How does a binder grip a surface that offers few large hydrophobic side chains? This site on small ribosomal subunit protein eS6 from Halobacteria consists of strands and loops rich in glycine and other small residues, with charged groups among them. A partner must reckon with backbone as well as side chains.

Target sequence: MASFTVVVGDPDSGMAYQLEAEDQDANRFIGKSIGDEVDGGSVGLDGYTLEITGGSDEAGRPLNGEVAGPNLQEVLMTGRQTGYHPERDGERRRITVRGREVSDAVAQINASITERGSADVDDLLGEGEDDE

Starting minibinder, 70 residues: GHLSDNAYFKFNEKTGFLEVSKDEEDRRIFRRFIKKYGLEDYTPVEIMNDLASKQSDVYQEFREFYLENR

Predicted complex (target, then binder):
Amino acid sequence: MASFTVVVGDPDSGMAYQLEAEDQDANRFIGKSIGDEVDGGSVGLDGYTLEITGGSDEAGRPLNGEVAGPNLQEVLMTGRQTGYHPERDGERRRITVRGREVSDAVAQINASITERGSADVDDLLGEGEDDE
Amino acid sequence: GHLSDNAYFKFNEKTGFLEVSKDEEDRRIFRRFIKKYGLEDYTPVEIMNDLASKQSDVYQEFREFYLENR
């Protein structure tokens, strides 16, 4: 049984929302990859469409859109990118990343709103109660 | 919009995760971090992806910065 934290960015408002997907809702993310769209109903955003933009696994290794499949791979990083911010020109580092495909090894999914529904985001999420 | 304007992150010492926050002090700390590390011209997607990954150098630097400045 899968469970994900889903951080949804709203490019119109600049807000981010930390949401959860469990069980059947989480299964809608399995097999999708960075760049794929998911129905926002999976996280309580009925009528919205989301695009998967990234994420990380349980050990904190980032998903990498250039690595196919769901498995770990070592990547030699030669410039700034997710997981690597070099302090010097020419610095390189081997970083373990996870492939772009969501699996039950993933802990957090980052997504962006790409199509809006008719209801306001805050109205849809306000019914779910603040868990902080 | 830009995430630093309307959404902010804090480091939760108990869980070891970065969390979305609406607290004004977290906003000030986050904005100072973005400026210190020269991240003003990066997209929200780039920042969110690094902040989601515990093994990212940006994540680790934010964790240390947040703990030092809260």

All structures and outcomes here are computed predictions, and none comes from an assay. Every mutation is in the binder, and each mutant is compared with its parent, the best design so far.

## Mutant 1

Problem: Would Pro44Gln make the binder better?

Solution: Probably, yes. Pro44, in the binder's second helix, makes no steady contact, whereas glutamine rests against target Gly9 and hydrogen-bonds to the backbone of Gly14 and Met15. Reaching this strand, or relieving the helix of proline, may explain the gain. This mutant becomes the parent.

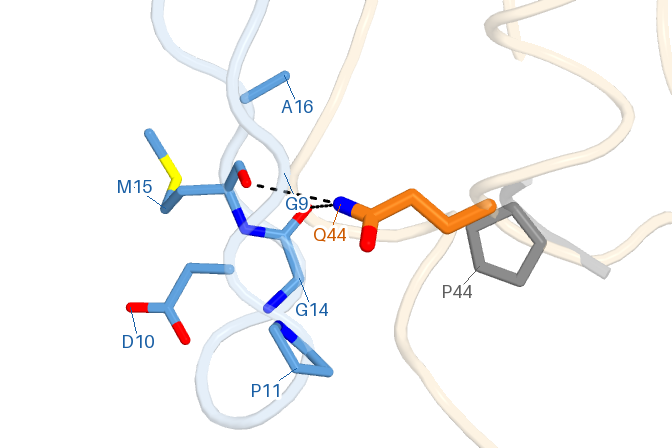
Pro44Gln near target Gly9, Gly14 and Met15, with the old side chain gray, the new one orange and target residues blue. Throughout, dashed lines are the polar contacts of just the one model drawn; the description keeps to bonds found in a majority of the models.

## Mutant 2

Problem: Would Ala52Arg give a stronger or a weaker candidate?

Solution: Weaker, the prediction suggests, so the parent stays. This second-helix position keeps its backbone hydrogen bond to target Ser56, while arginine adds bonds to target Thr5, Gln108, Ile109 and Asn110. Contacts shift elsewhere, and binder Asp41 loses its salt bridge to target Arg80. Accommodating the long side chain may cost more than it repays.

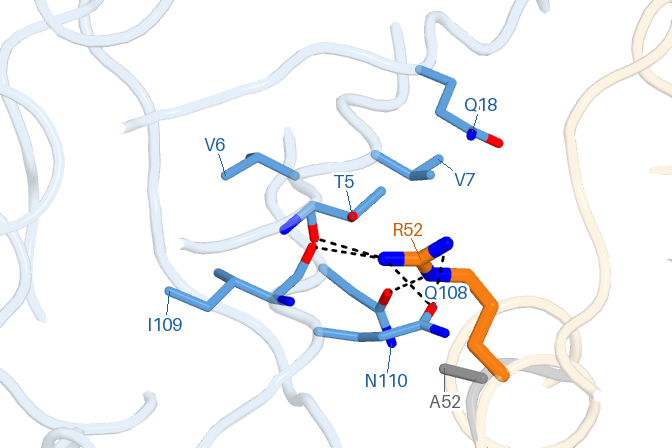
Ala52Arg near target Thr5, Gln108, Ile109 and Asn110.

## Mutant 3

Problem: Can Leu18Ile with Gln55Leu be regarded as beneficial?

Solution: Yes, by prediction, and both carry forward. Binder strand residue 18 loses a faint contact with target Gln18. Loop residue 55 gives up hydrogen bonds to target Ala59 and Gly60 but still leans on Arg61. These losses do not explain the gain, and neither mutation can be credited alone.

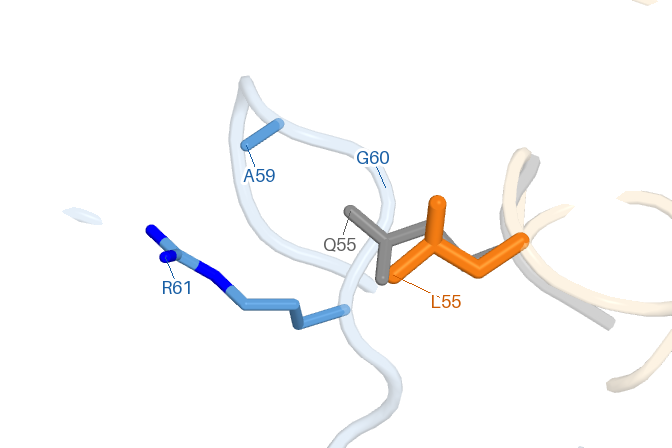
Gln55Leu beside target Ala59, Gly60 and Arg61.

## Mutant 4

Problem: Is Leu55Gln with Glu61Lys any cause for concern?

Solution: No, the pair is expected to enhance binding and is kept. The restored Gln55 lies against target Arg61, as leucine does. In the binder's third helix, Lys61 forms a salt bridge with target Glu87 where glutamate has no steady contact, and binder Asp57 pairs with target Arg93. Better charge matching may contribute, though neither mutation is tested alone.

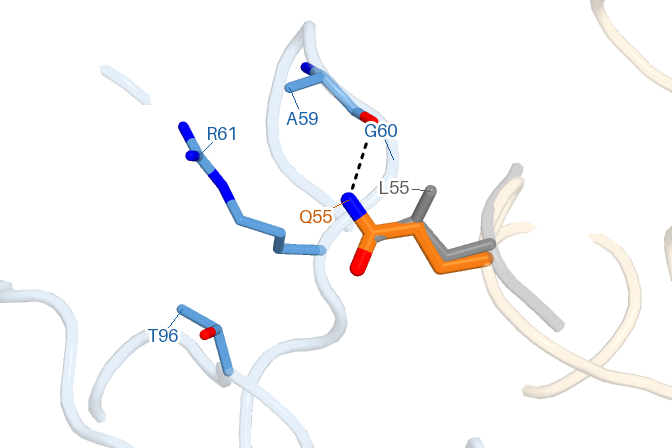
Leu55Gln near target Gly60, Arg61 and Thr96.

## Mutant 5

Problem: Does Gln44Ile with Lys54Ser enhance binding?

Solution: No, predicted binding falls. Ile44 loses the hydrogen bonds to target Gly14 and Met15 and only grazes Gly9 and Ala16. In the binder's loop, Ser54 keeps the backbone bond to target Gly60 but loses lysine's packing there. Either loosened contact could be responsible.

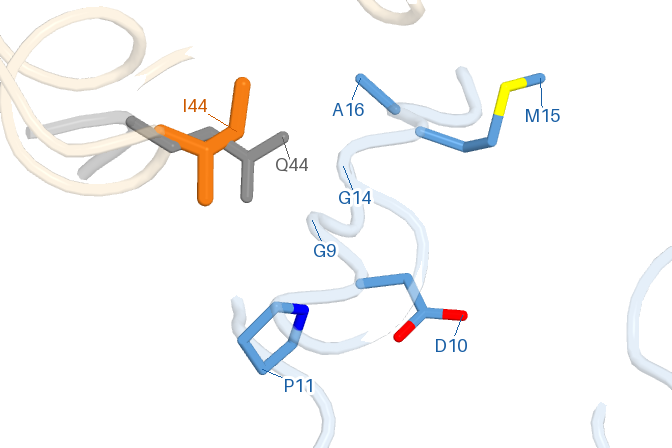
Gln44Ile near target Gly9, Gly14, Met15 and Ala16.

## Mutant 6

Problem: Would Lys54Val with Ser56Leu improve the binder?

Solution: Probably not; it looks far worse. Val54 still touches target Gly60 but loses the backbone hydrogen bond, while Leu56 adds target Pro62 to its contact with Gly83. Binder Lys61 also loses its salt bridge. Together, the hydrophobic replacements may distort the binder's loop.

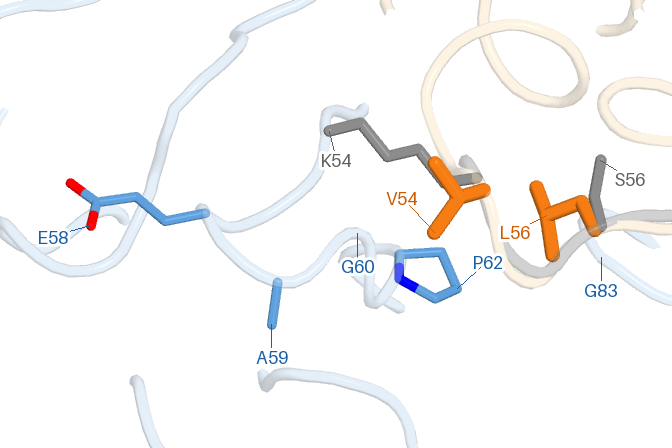
Lys54Val and Ser56Leu near target Gly60, Pro62 and Gly83.

## Mutant 7

Problem: Is Gln44Tyr a stronger or a weaker candidate?

Solution: Neither; it is predicted to be equivalent, and the parent stays. Tyrosine trades the hydrogen bonds to target Gly14 and Met15 for packing against Gly9 and Ala16. Covering these small residues apparently serves as well as bonding to the backbone.

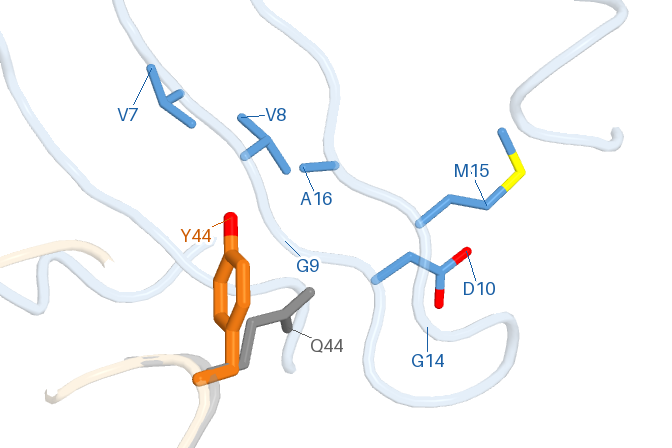
Gln44Tyr beside target Gly9 and Ala16.

## Mutant 8

Problem: Can Val20Ile be considered beneficial?

Solution: No, it is predicted to be severely detrimental. This binder strand residue keeps its contacts with target Ala16 and Gln18, including a backbone hydrogen bond, and now reaches Val7. However, binder Ala7 loses its hold on target Gly14 and Ala16, and binder Asp57 loses its salt bridge. One extra carbon may be enough to shift a snug interface.

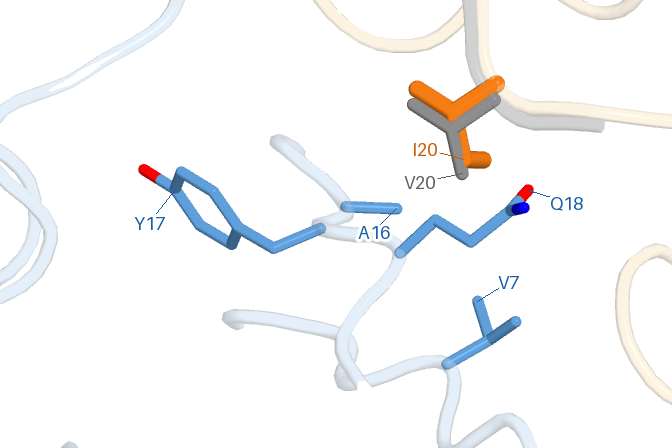
Val20Ile near target Val7, Ala16 and Gln18.

## Mutant 9

Problem: Is there reason to worry about Lys54Arg with Val58Pro?

Solution: Yes, binding is predicted to worsen greatly. Arg54 retains target Gly60 and adds a hydrogen bond to the backbone of Glu58. Pro58 touches target His85 as valine does, but binder Lys61 loses its salt bridge. Proline, lacking a backbone amide hydrogen, may disturb the third helix, though its effect is not isolated.

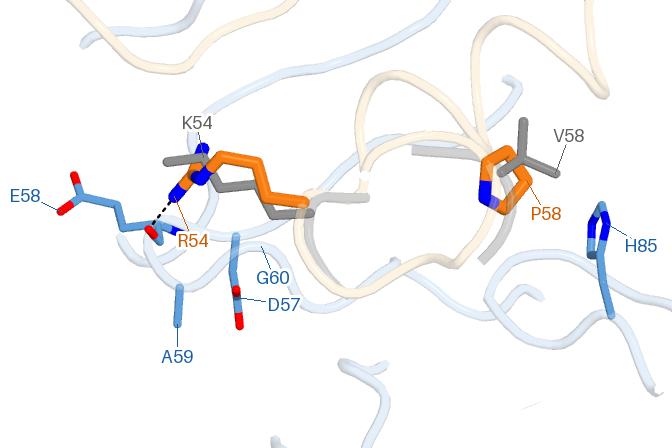
Lys54Arg and Val58Pro near target Glu58, Gly60 and His85.

## Mutant 10

Problem: Does Gln44Met enhance binding?

Solution: No, predicted binding is essentially unaltered, so glutamine stays. Methionine lies against target Gly9 and Gly14 without glutamine's hydrogen bonds. As with tyrosine, packing by a long side chain seems an adequate substitute.

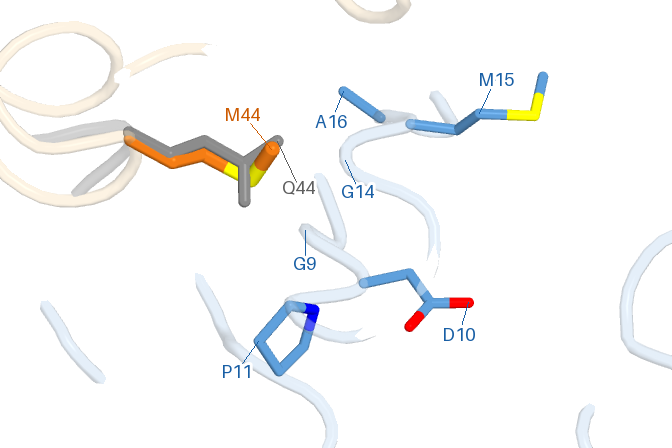
Gln44Met beside target Gly9 and Gly14.

## Mutant 11

Problem: Would Val45Asn with Lys61Asp make the binder better?

Solution: Probably not; it looks unchanged, and neither is kept. In the second helix, Asn45 preserves valine's contact with target Thr53. Asp61 forfeits the salt bridge to target Glu87, which suggests that the bridge is dispensable unless asparagine compensates.

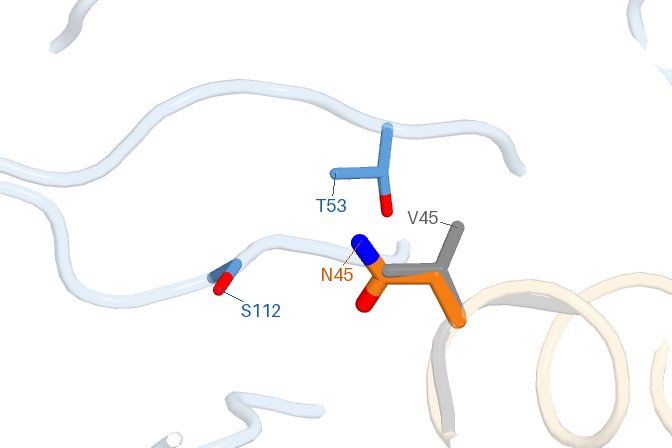
Val45Asn near target Thr53 and Ser112.

## Mutant 12

Problem: Would Gln55Pro give a stronger or a weaker candidate?

Solution: Stronger, by prediction, and it becomes the parent. Residue 55 leaves target Arg61 to settle against Pro62 and Ile95, although binder Ser56 loses touch with target Gly83. Proline's ring plausibly suits this nonpolar patch and may also stiffen the loop.

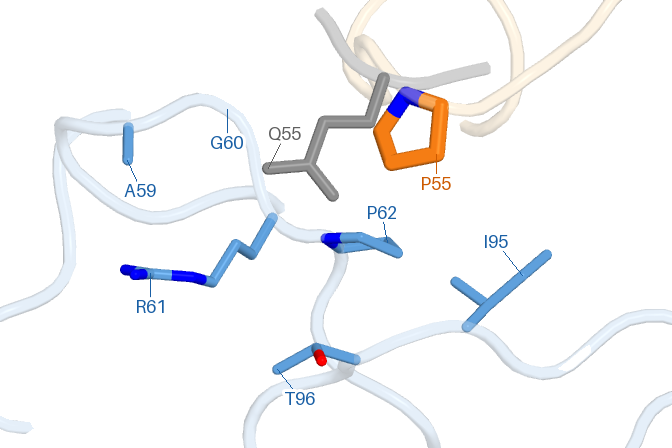
Gln55Pro near target Arg61, Pro62 and Ile95.

## Mutant 13

Problem: Can Lys54Val with Asp57Phe be regarded as beneficial?

Solution: No, the predicted harm is large. Val54 keeps both bonding and packing with target Gly60. In the third helix, Phe57 exchanges the salt bridge with target Arg93 for contact with His85. The lost charge pair is a plausible cause, but valine may share the blame.

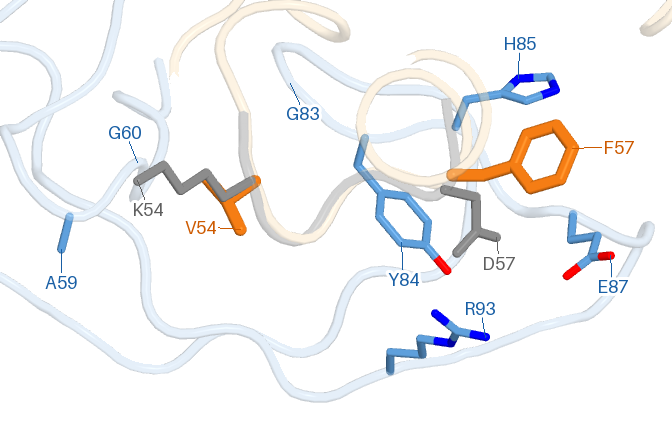
Asp57Phe and Lys54Val near target Gly60, His85 and Arg93.

## Mutant 14

Problem: Should Lys22Val with Ala52Leu cause concern?

Solution: Yes, binding is predicted to be far worse. Binder loop residue 22 loses faint contacts, including one with target Glu127. Leu52 keeps the backbone bond to target Ser56 and presses against Gly55, Ser56, Gln108 and Asn110. Alongside Ala52Arg, this suggests limited room, although Lys22Val may contribute.

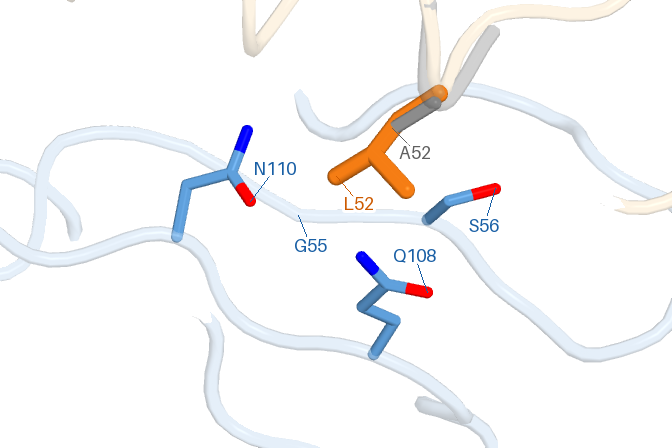
Ala52Leu near target Gly55, Ser56, Gln108 and Asn110.

## Mutant 15

Problem: Does Val45Ser enhance binding?

Solution: No, it reduces predicted binding. Serine still touches target Thr53, so the contacts offer little explanation. Since polar asparagine is tolerated in a double mutant, serine may simply be too small.

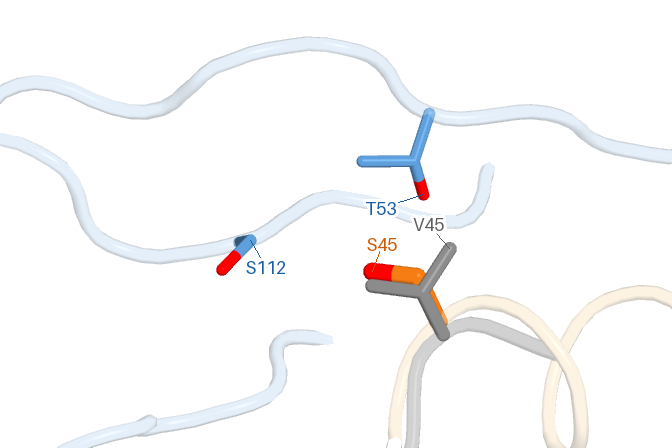
Val45Ser beside target Thr53 and Ser112.

## Mutant 16

Problem: Would Asp50Ser improve the binder?

Solution: Probably not; it looks worse. Either residue at this second-helix position merely brushes target Thr82 and Gly83, leaving the decline unexplained.

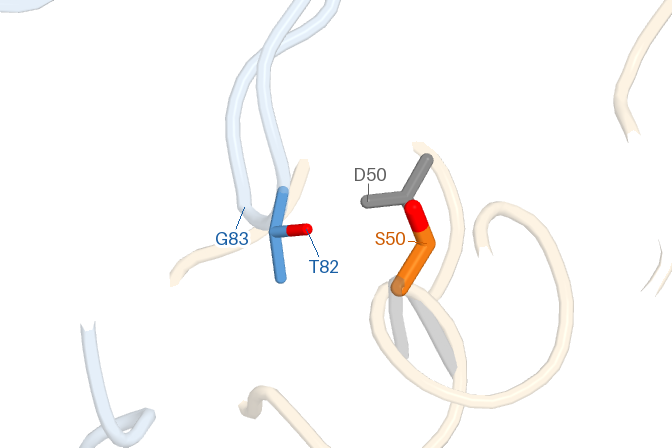
Asp50Ser near target Thr82 and Gly83.

## Mutant 17

Problem: Does Phe17Asp with Val20Ile give a stronger or a weaker candidate?

Solution: Far weaker, by prediction. Binder strand residue 17 loses its packing against target Glu58 and Gly60, where aspartate's charge may be unwelcome. Ile20 again reaches target Val7 as binder Ala7 loses its backbone bond. Val20Ile fares badly alone, so aspartate's share is uncertain.

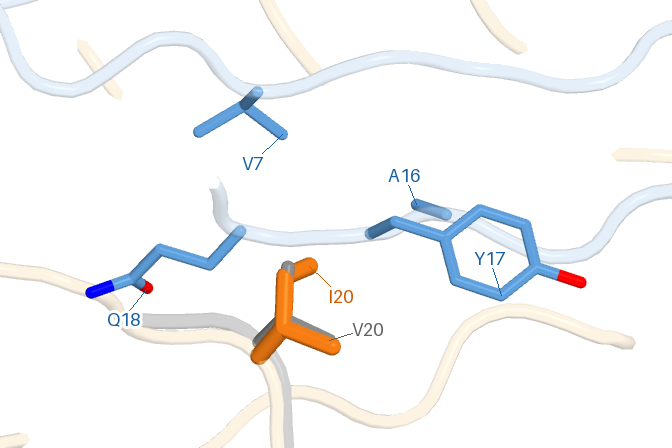
Val20Ile beside target Val7, Ala16 and Gln18.

## Mutant 18

Problem: Can Tyr42Ala with Asn49Phe be considered beneficial?

Solution: No, it is predicted to be highly detrimental, and the mutant cannot be placed reliably on the target. In the parent, loop residue Tyr42 makes no steady contact, whereas Asn49 in the second helix hydrogen-bonds to target Asn110 and the backbone of Thr53. Bulky phenylalanine cannot supply those bonds and is the likelier, though unproven, cause.

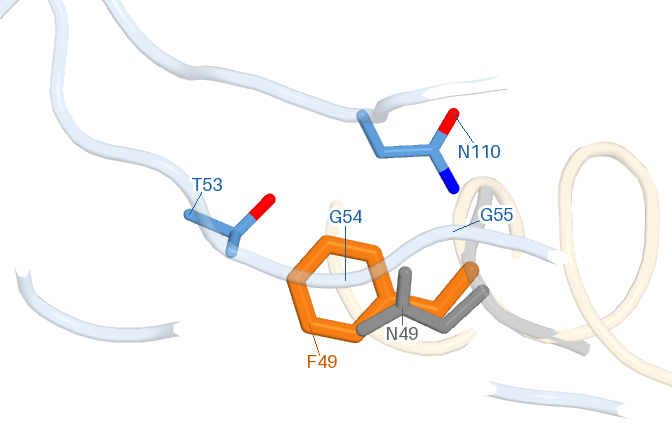
Asn49Phe laid onto the parent's pose, near target Thr53, Gly54, Gly55 and Asn110.

## The resulting design

Mutant 12 is the best overall, carrying Leu18Ile, Pro44Gln, Gln55Pro and Glu61Lys. It ranks far above the start, with a confidently predicted interface.

Final sequence: GHLSDNAYFKFNEKTGFIEVSKDEEDRRIFRRFIKKYGLEDYTQVEIMNDLASKPSDVYQKFREFYLENR

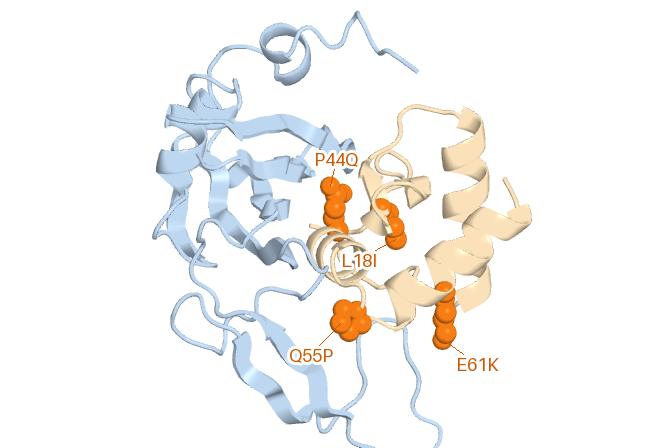
The final complex, with the target pale blue, the binder pale orange and side chains that differ from the start as orange spheres.

The predictions favor a close fit to the target's backbone. Binder Asn6, Ala7 and Val20 hold the target stretch from Ser13 to Gln18, binder Met48 and Asn49 engage target Asn110, and binder Phe17 and Lys54 cover target Gly60.

On the binder, they favor a long side chain at 44 (glutamine, methionine or tyrosine), valine at 20, small alanine at 52 and proline at 55. They also favor retaining hydrogen-bonding Asn49, Asp50, Lys54 and the Asp57 that pairs with target Arg93, though of these only Asp50 is tested alone. They argue against extra bulk at 20 or 52, serine at 45 and, less certainly, an aromatic ring at 49 or proline at 58.